# Substitutions in a minibinder against a Caulobacteraceae DUF4826 protein

The starting design was a 68-residue, three-helix minibinder modeled against a DUF4826 domain-containing protein from Caulobacteraceae.

Target sequence: MTDQDEEAWCDARRSEVVEYLDRASLHHGEIGEWPAWHIAPYVSLWAIESVIAPGSVGWWALCGDLPTDYCAANDCRSPREAVAKIARTWLKSVAETAPDDTTLQGLGLDASLGPMLTSRANALLDWERDPAIWAEDR

Starting binder sequence: GMTWFERTREAGRLHREITRFLRRAERGEATPREVRAALRRLEANRDLLNPSSRFYRARAEEVLRRLE

All structures and binding effects described here were computed, not measured.

In binder helix 1, W4 packed against target A36, V57, W60 and P79, and F5 against a neighboring patch including A47 and I48. Binder T8, H15 and R16 lay against target W34, while R9, R16 and R20 formed salt bridges with target glutamates. In helix 3, P51 met target I39 and I133, and S52 and Y56 hydrogen-bonded to target E6. Each variant was built on the current lead, initially this design.

## 1. N50→L

Relative to the starting design, N50→L was predicted to bind better. This binder loop residue grazed target A132, I133 and W134, and leucine added light contact with W37 and A135. Binder D47 also ceased to lie near the like-charged target E136, which may have helped. The variant became the current lead.

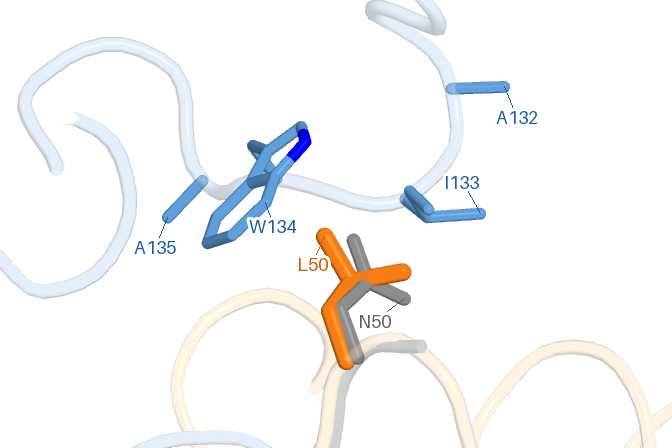
N50→L beside target A132–A135, with the old side chain gray, the new one orange and target residues blue. Here and below, any dashes link polar atoms that lie close in one sampled model; some don't hold up in repeat predictions, and the text doesn't count them.

## 2. R54→A

Modeling R54→A left the complex about as stable, and the lead was kept. The helix 3 arginine had only brushed target A132 and I133, so losing those contacts presumably cost little.

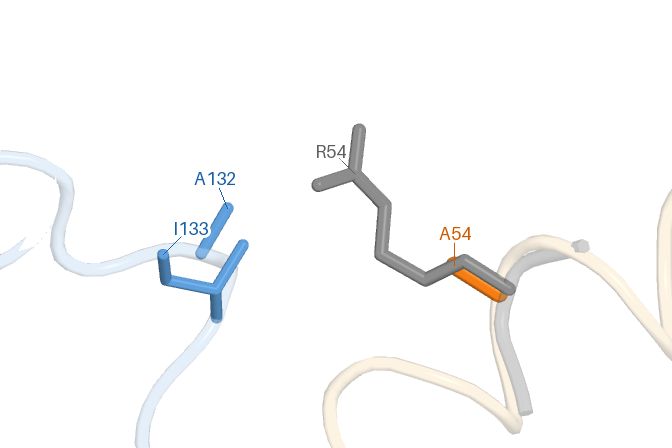
R54→A near target A132 and I133.

## 3. G12→N and L50→M

Our calculations indicated that G12→N with L50→M strongly disfavored complex formation, and both were discarded. No reliable pose emerged. Binder G12 in helix 1 had lain beside target W34, where a side chain might not fit, but the two effects were not separated.

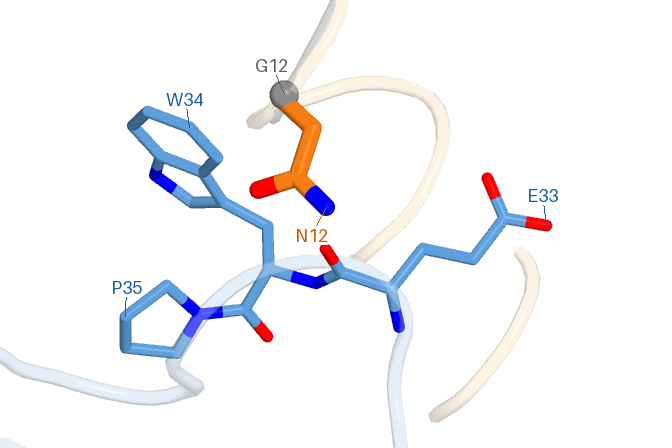
G12→N, laid onto the earlier pose, with target E33, W34 and P35.

## 4. T3→F and P51→L

The pair T3→F and P51→L looked like a large downgrade in silico and was dropped. Binder loop residue 3 lost its faint contact with target G55, and residue 51 traded target H38 and I133 for I39. Proline may have shaped the start of helix 3, although either substitution could have been responsible.

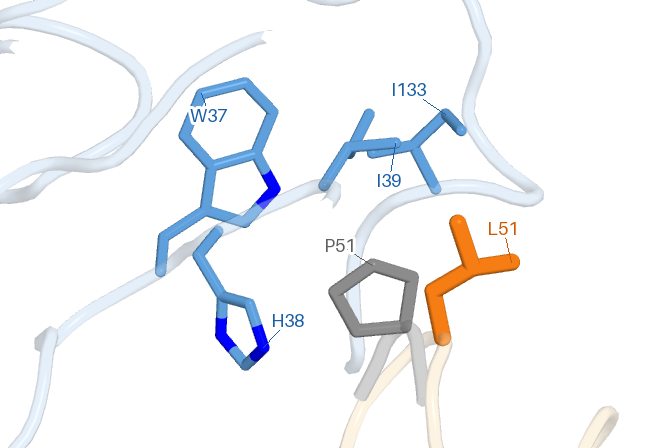
P51→L with target W37, H38, I39 and I133.

## 5. S52→Q

The complex bearing S52→Q was predicted to be tighter, making this variant the current lead. Serine in helix 3 had hydrogen-bonded to target E6. Glutamine instead packed against target H38 and hydrogen-bonded to its backbone, suggesting that the longer amide reached a better partner.

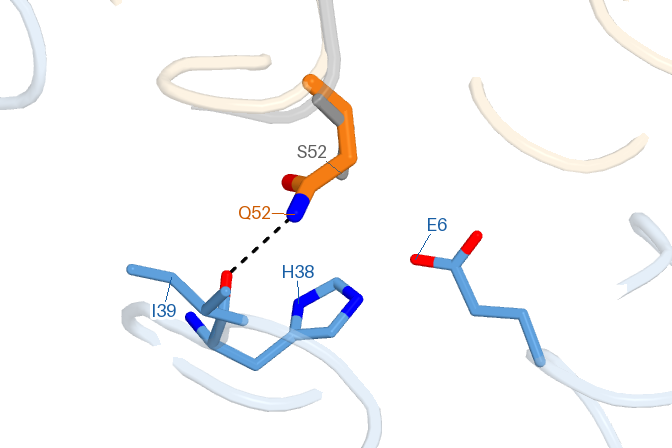
S52→Q with target E6, H38 and I39.

## 6. R9→P and H15→W

R9→P with H15→W was predicted to bind far worse, and the pair was set aside. No dependable pose was found. Binder R9 had formed salt bridges with target E30 and E33, and H15 had rested on target W34. Proline removes that charge and tends to break helices, making it the likelier cause.

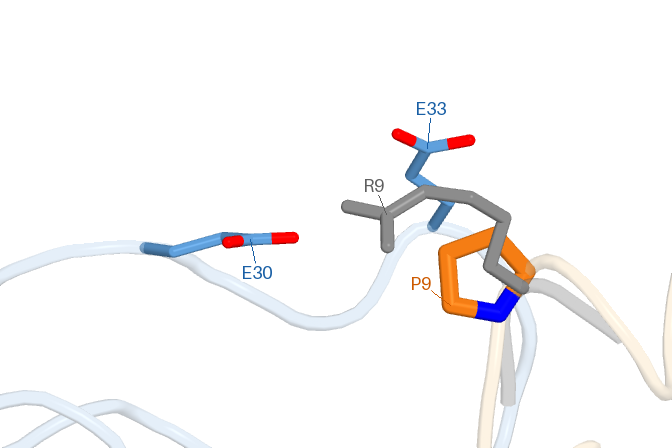
R9→P, laid onto the earlier pose, with target E30 and E33.

## 7. R59→M

When R59→M was modeled, the complex was destabilized, so arginine stayed. In the lead, this helix 3 residue formed a salt bridge with target D3. Neutral methionine made no stable contact, pointing to the lost charge pair.

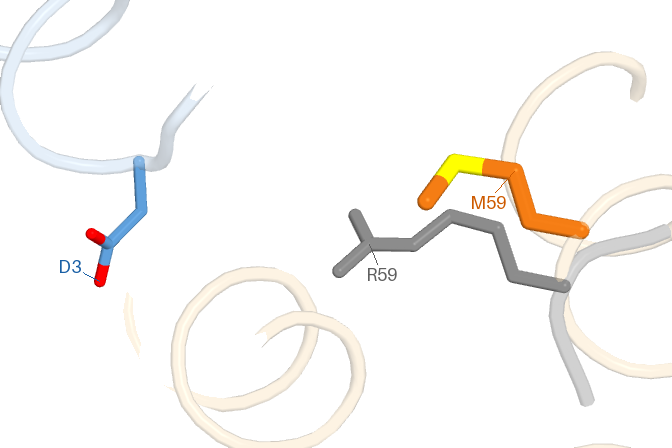
R59→M near target D3.

## 8. R16→E

R16→E was calculated to disfavor binding strongly and was rejected. The helix 1 arginine had packed against target E7 and W34, whereas the variant had no reliable pose. A carboxylate beside E7 was probably repelled.

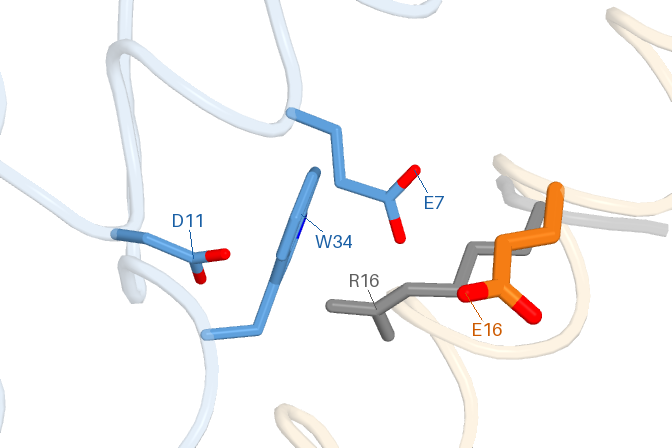
R16→E with target E7, D11 and W34.

## 9. R54→F

In silico, R54→F was a downgrade and was not retained. Phenylalanine packed against target A132 and I133, which arginine had only skimmed, but the binder shifted. Its W4 left target A36 and V57 for R77 and S78, and its F5 lost target G32. The local gain apparently did not repay this displacement.

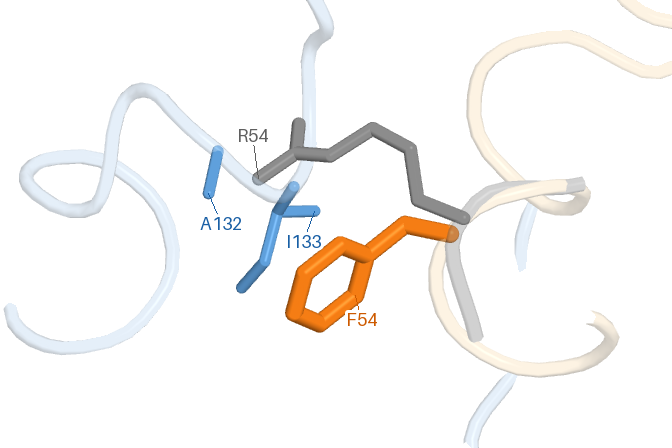
R54→F with target A132 and I133, the old binder laid onto the new pose.

## 10. R23→M

The complex with R23→M was expected to be much looser, and the lead stood. Methionine in helix 1 still touched target D3 but could not reproduce arginine's salt bridge. As at binder position 59, positive charge seemed to matter.

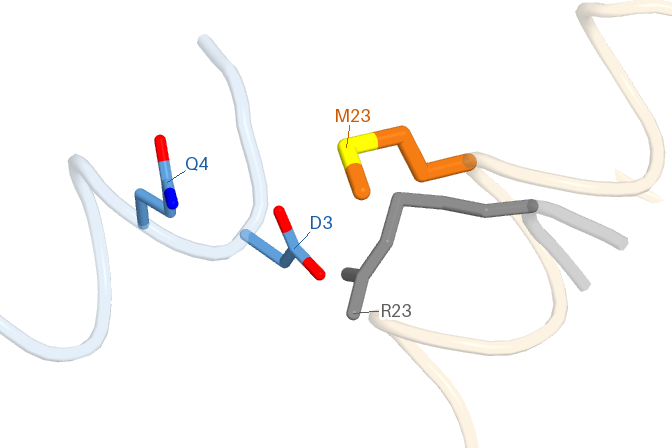
R23→M with target D3 and Q4.

## 11. H15→W and Y56→L

H15→W with Y56→L was predicted to bind better, giving a new lead. Histidine had packed only against target W34, while the larger tryptophan also covered D3, E6 and E7. Binder Y56 no longer held a steady target contact, and leucine made none. The added packing plausibly explained the gain, though neither substitution was tested alone. This also strengthened the suspicion of proline in variant 6.

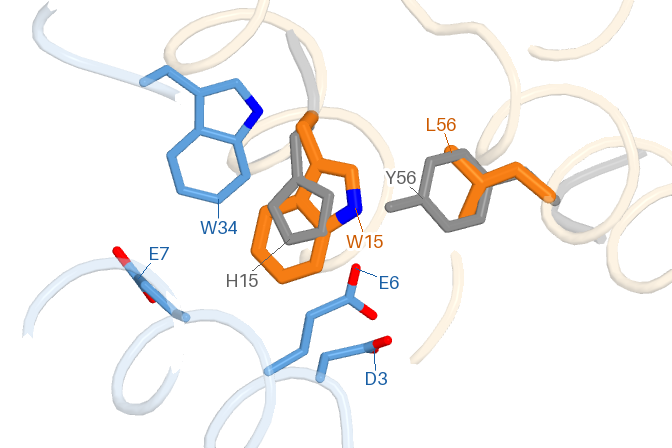
H15→W and Y56→L with target D3, E6, E7 and W34.

## 12. L50→R and R54→L

The modeled complex was essentially unaffected by L50→R with R54→L, and neither was adopted. Binder L50 had packed against target A135. Arginine added I133, W134 and a hydrogen bond to the A132 backbone, while binder L54 settled against A132. These extra contacts brought no evident benefit.

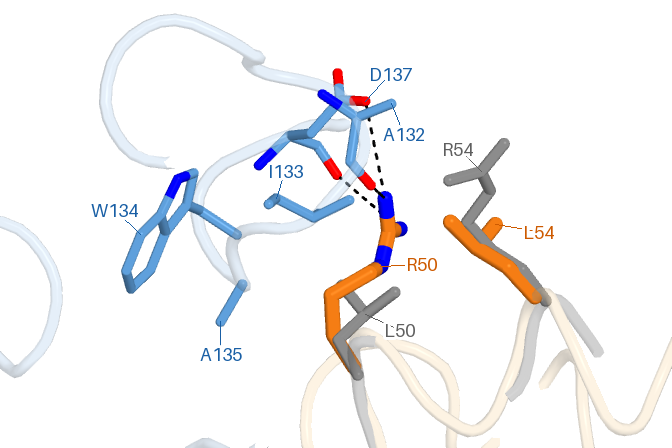
L50→R and R54→L with target A132–A135 and D137.

## 13. G12→V

Our calculations indicated that G12→V strongly disfavored the complex, so glycine remained. Valine pressed against target E33 and W34, where glycine had just grazed W34. The pose shifted, and binder W4 lost target V57, W60 and P79. Together with variant 3, this suggested little room for a side chain.

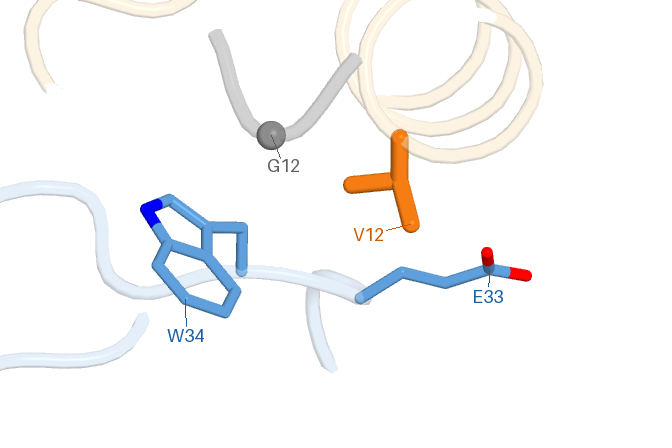
G12→V with target E33 and W34.

## 14. W15→R

W15→R was a large computed downgrade and was discarded. Arginine gave up the packing on target D3, E6, E7 and W34 and hydrogen-bonded to the backbone of P35 and A36. The binder moved, its W4 losing target A36 and P79 and its T8 losing target W34. Despite the nearby acids, a broad ring seemed more useful here than charge.

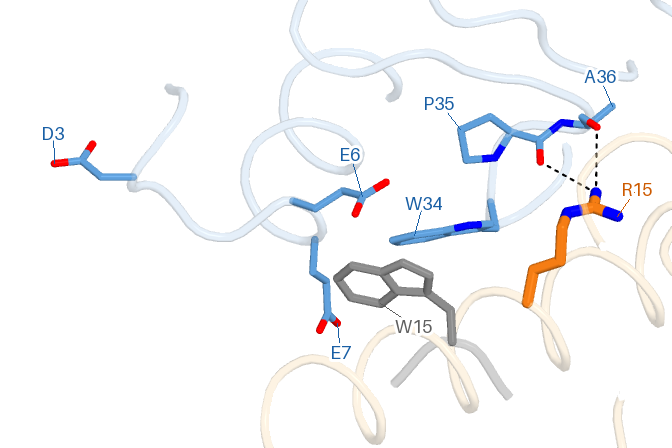
W15→R with target D3, E6, E7 and W34–A36.

## 15. L50→D

Predicted binding with L50→D was about the same, and leucine was kept. Aspartate preserved the packing on target A135, adding a hydrogen bond to its backbone and a salt bridge with target R138, while binder D47 lost contact with A135. The position evidently did not require a hydrophobic residue.

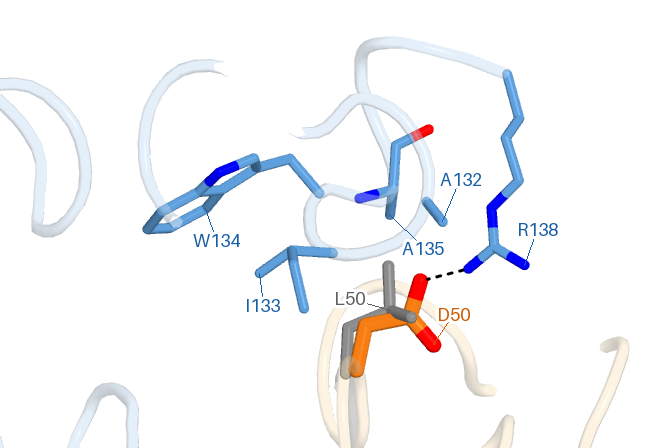
L50→D with target A132–A135 and R138.

## 16. T8→F

T8→F was predicted to bind far worse and was dropped. Threonine in helix 1 had fitted against target W34 and A36. Phenylalanine yielded no credible pose, probably because its ring was too large for the space.

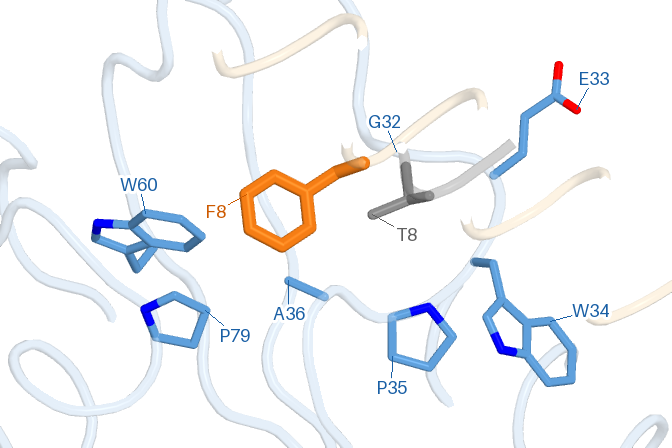
T8→F with target G32–A36, W60 and P79.

## 17. Q52→Y

When Q52→Y was modeled, the complex was strongly destabilized, so glutamine stayed. Tyrosine still packed against target H38 and gained hydrogen bonds to E6 and the A40 backbone, but lost the bond to the H38 backbone. That bond may have been important, although the contacts did not explain so large a drop.

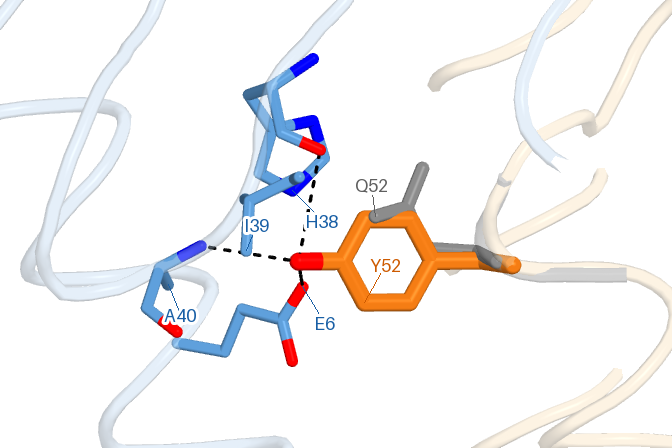
Q52→Y with target E6, H38, I39 and A40.

## Final design and interface preferences

The best design was variant 11, carrying H15→W, N50→L, S52→Q and Y56→L. It had a confidently modeled interface and was predicted to bind far better than the starting design.

Final binder sequence: GMTWFERTREAGRLWREITRFLRRAERGEATPREVRAALRRLEANRDLLLPQSRFLRARAEEVLRRLE

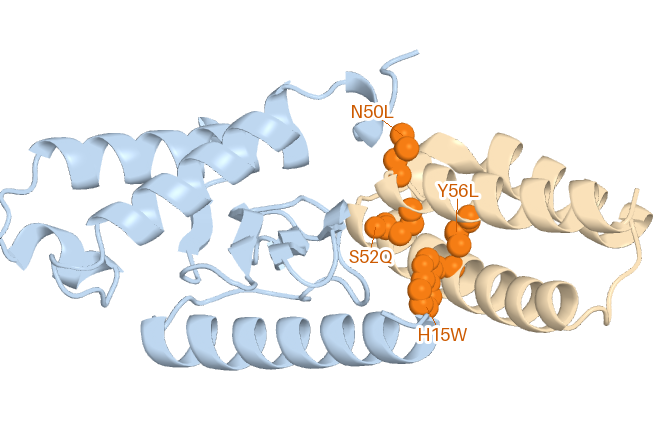
The final complex, with the target pale blue, the binder pale orange and the substituted side chains as orange spheres.

The predictions favored a close fit of binder helix 1 over target W34, with compact T8, glycine at 12 and a broad tryptophan at 15. Binder W4 and F5 supplied aromatic packing around target V57. They were never substituted, but every variant with a shifted pose disturbed W4 and fared worse.

The target's acidic surface favored arginine at binder positions 23 and 59 opposite target D3, at 16 opposite E7, and probably at 9 opposite E30 and E33. In helix 3, glutamine at 52 was preferred, reaching the target H38 backbone, and P51 against target I133 was tentatively worth keeping. Binder positions 50 and 54 were more permissive, with little to choose between leucine and aspartate at 50 or arginine and alanine at 54.

The models argued against added bulk at binder positions 8 and 12, aromatic rings at 52 and 54, arginine at 15, neutralizing or reversing the acid-facing arginines, and probably proline within helix 1.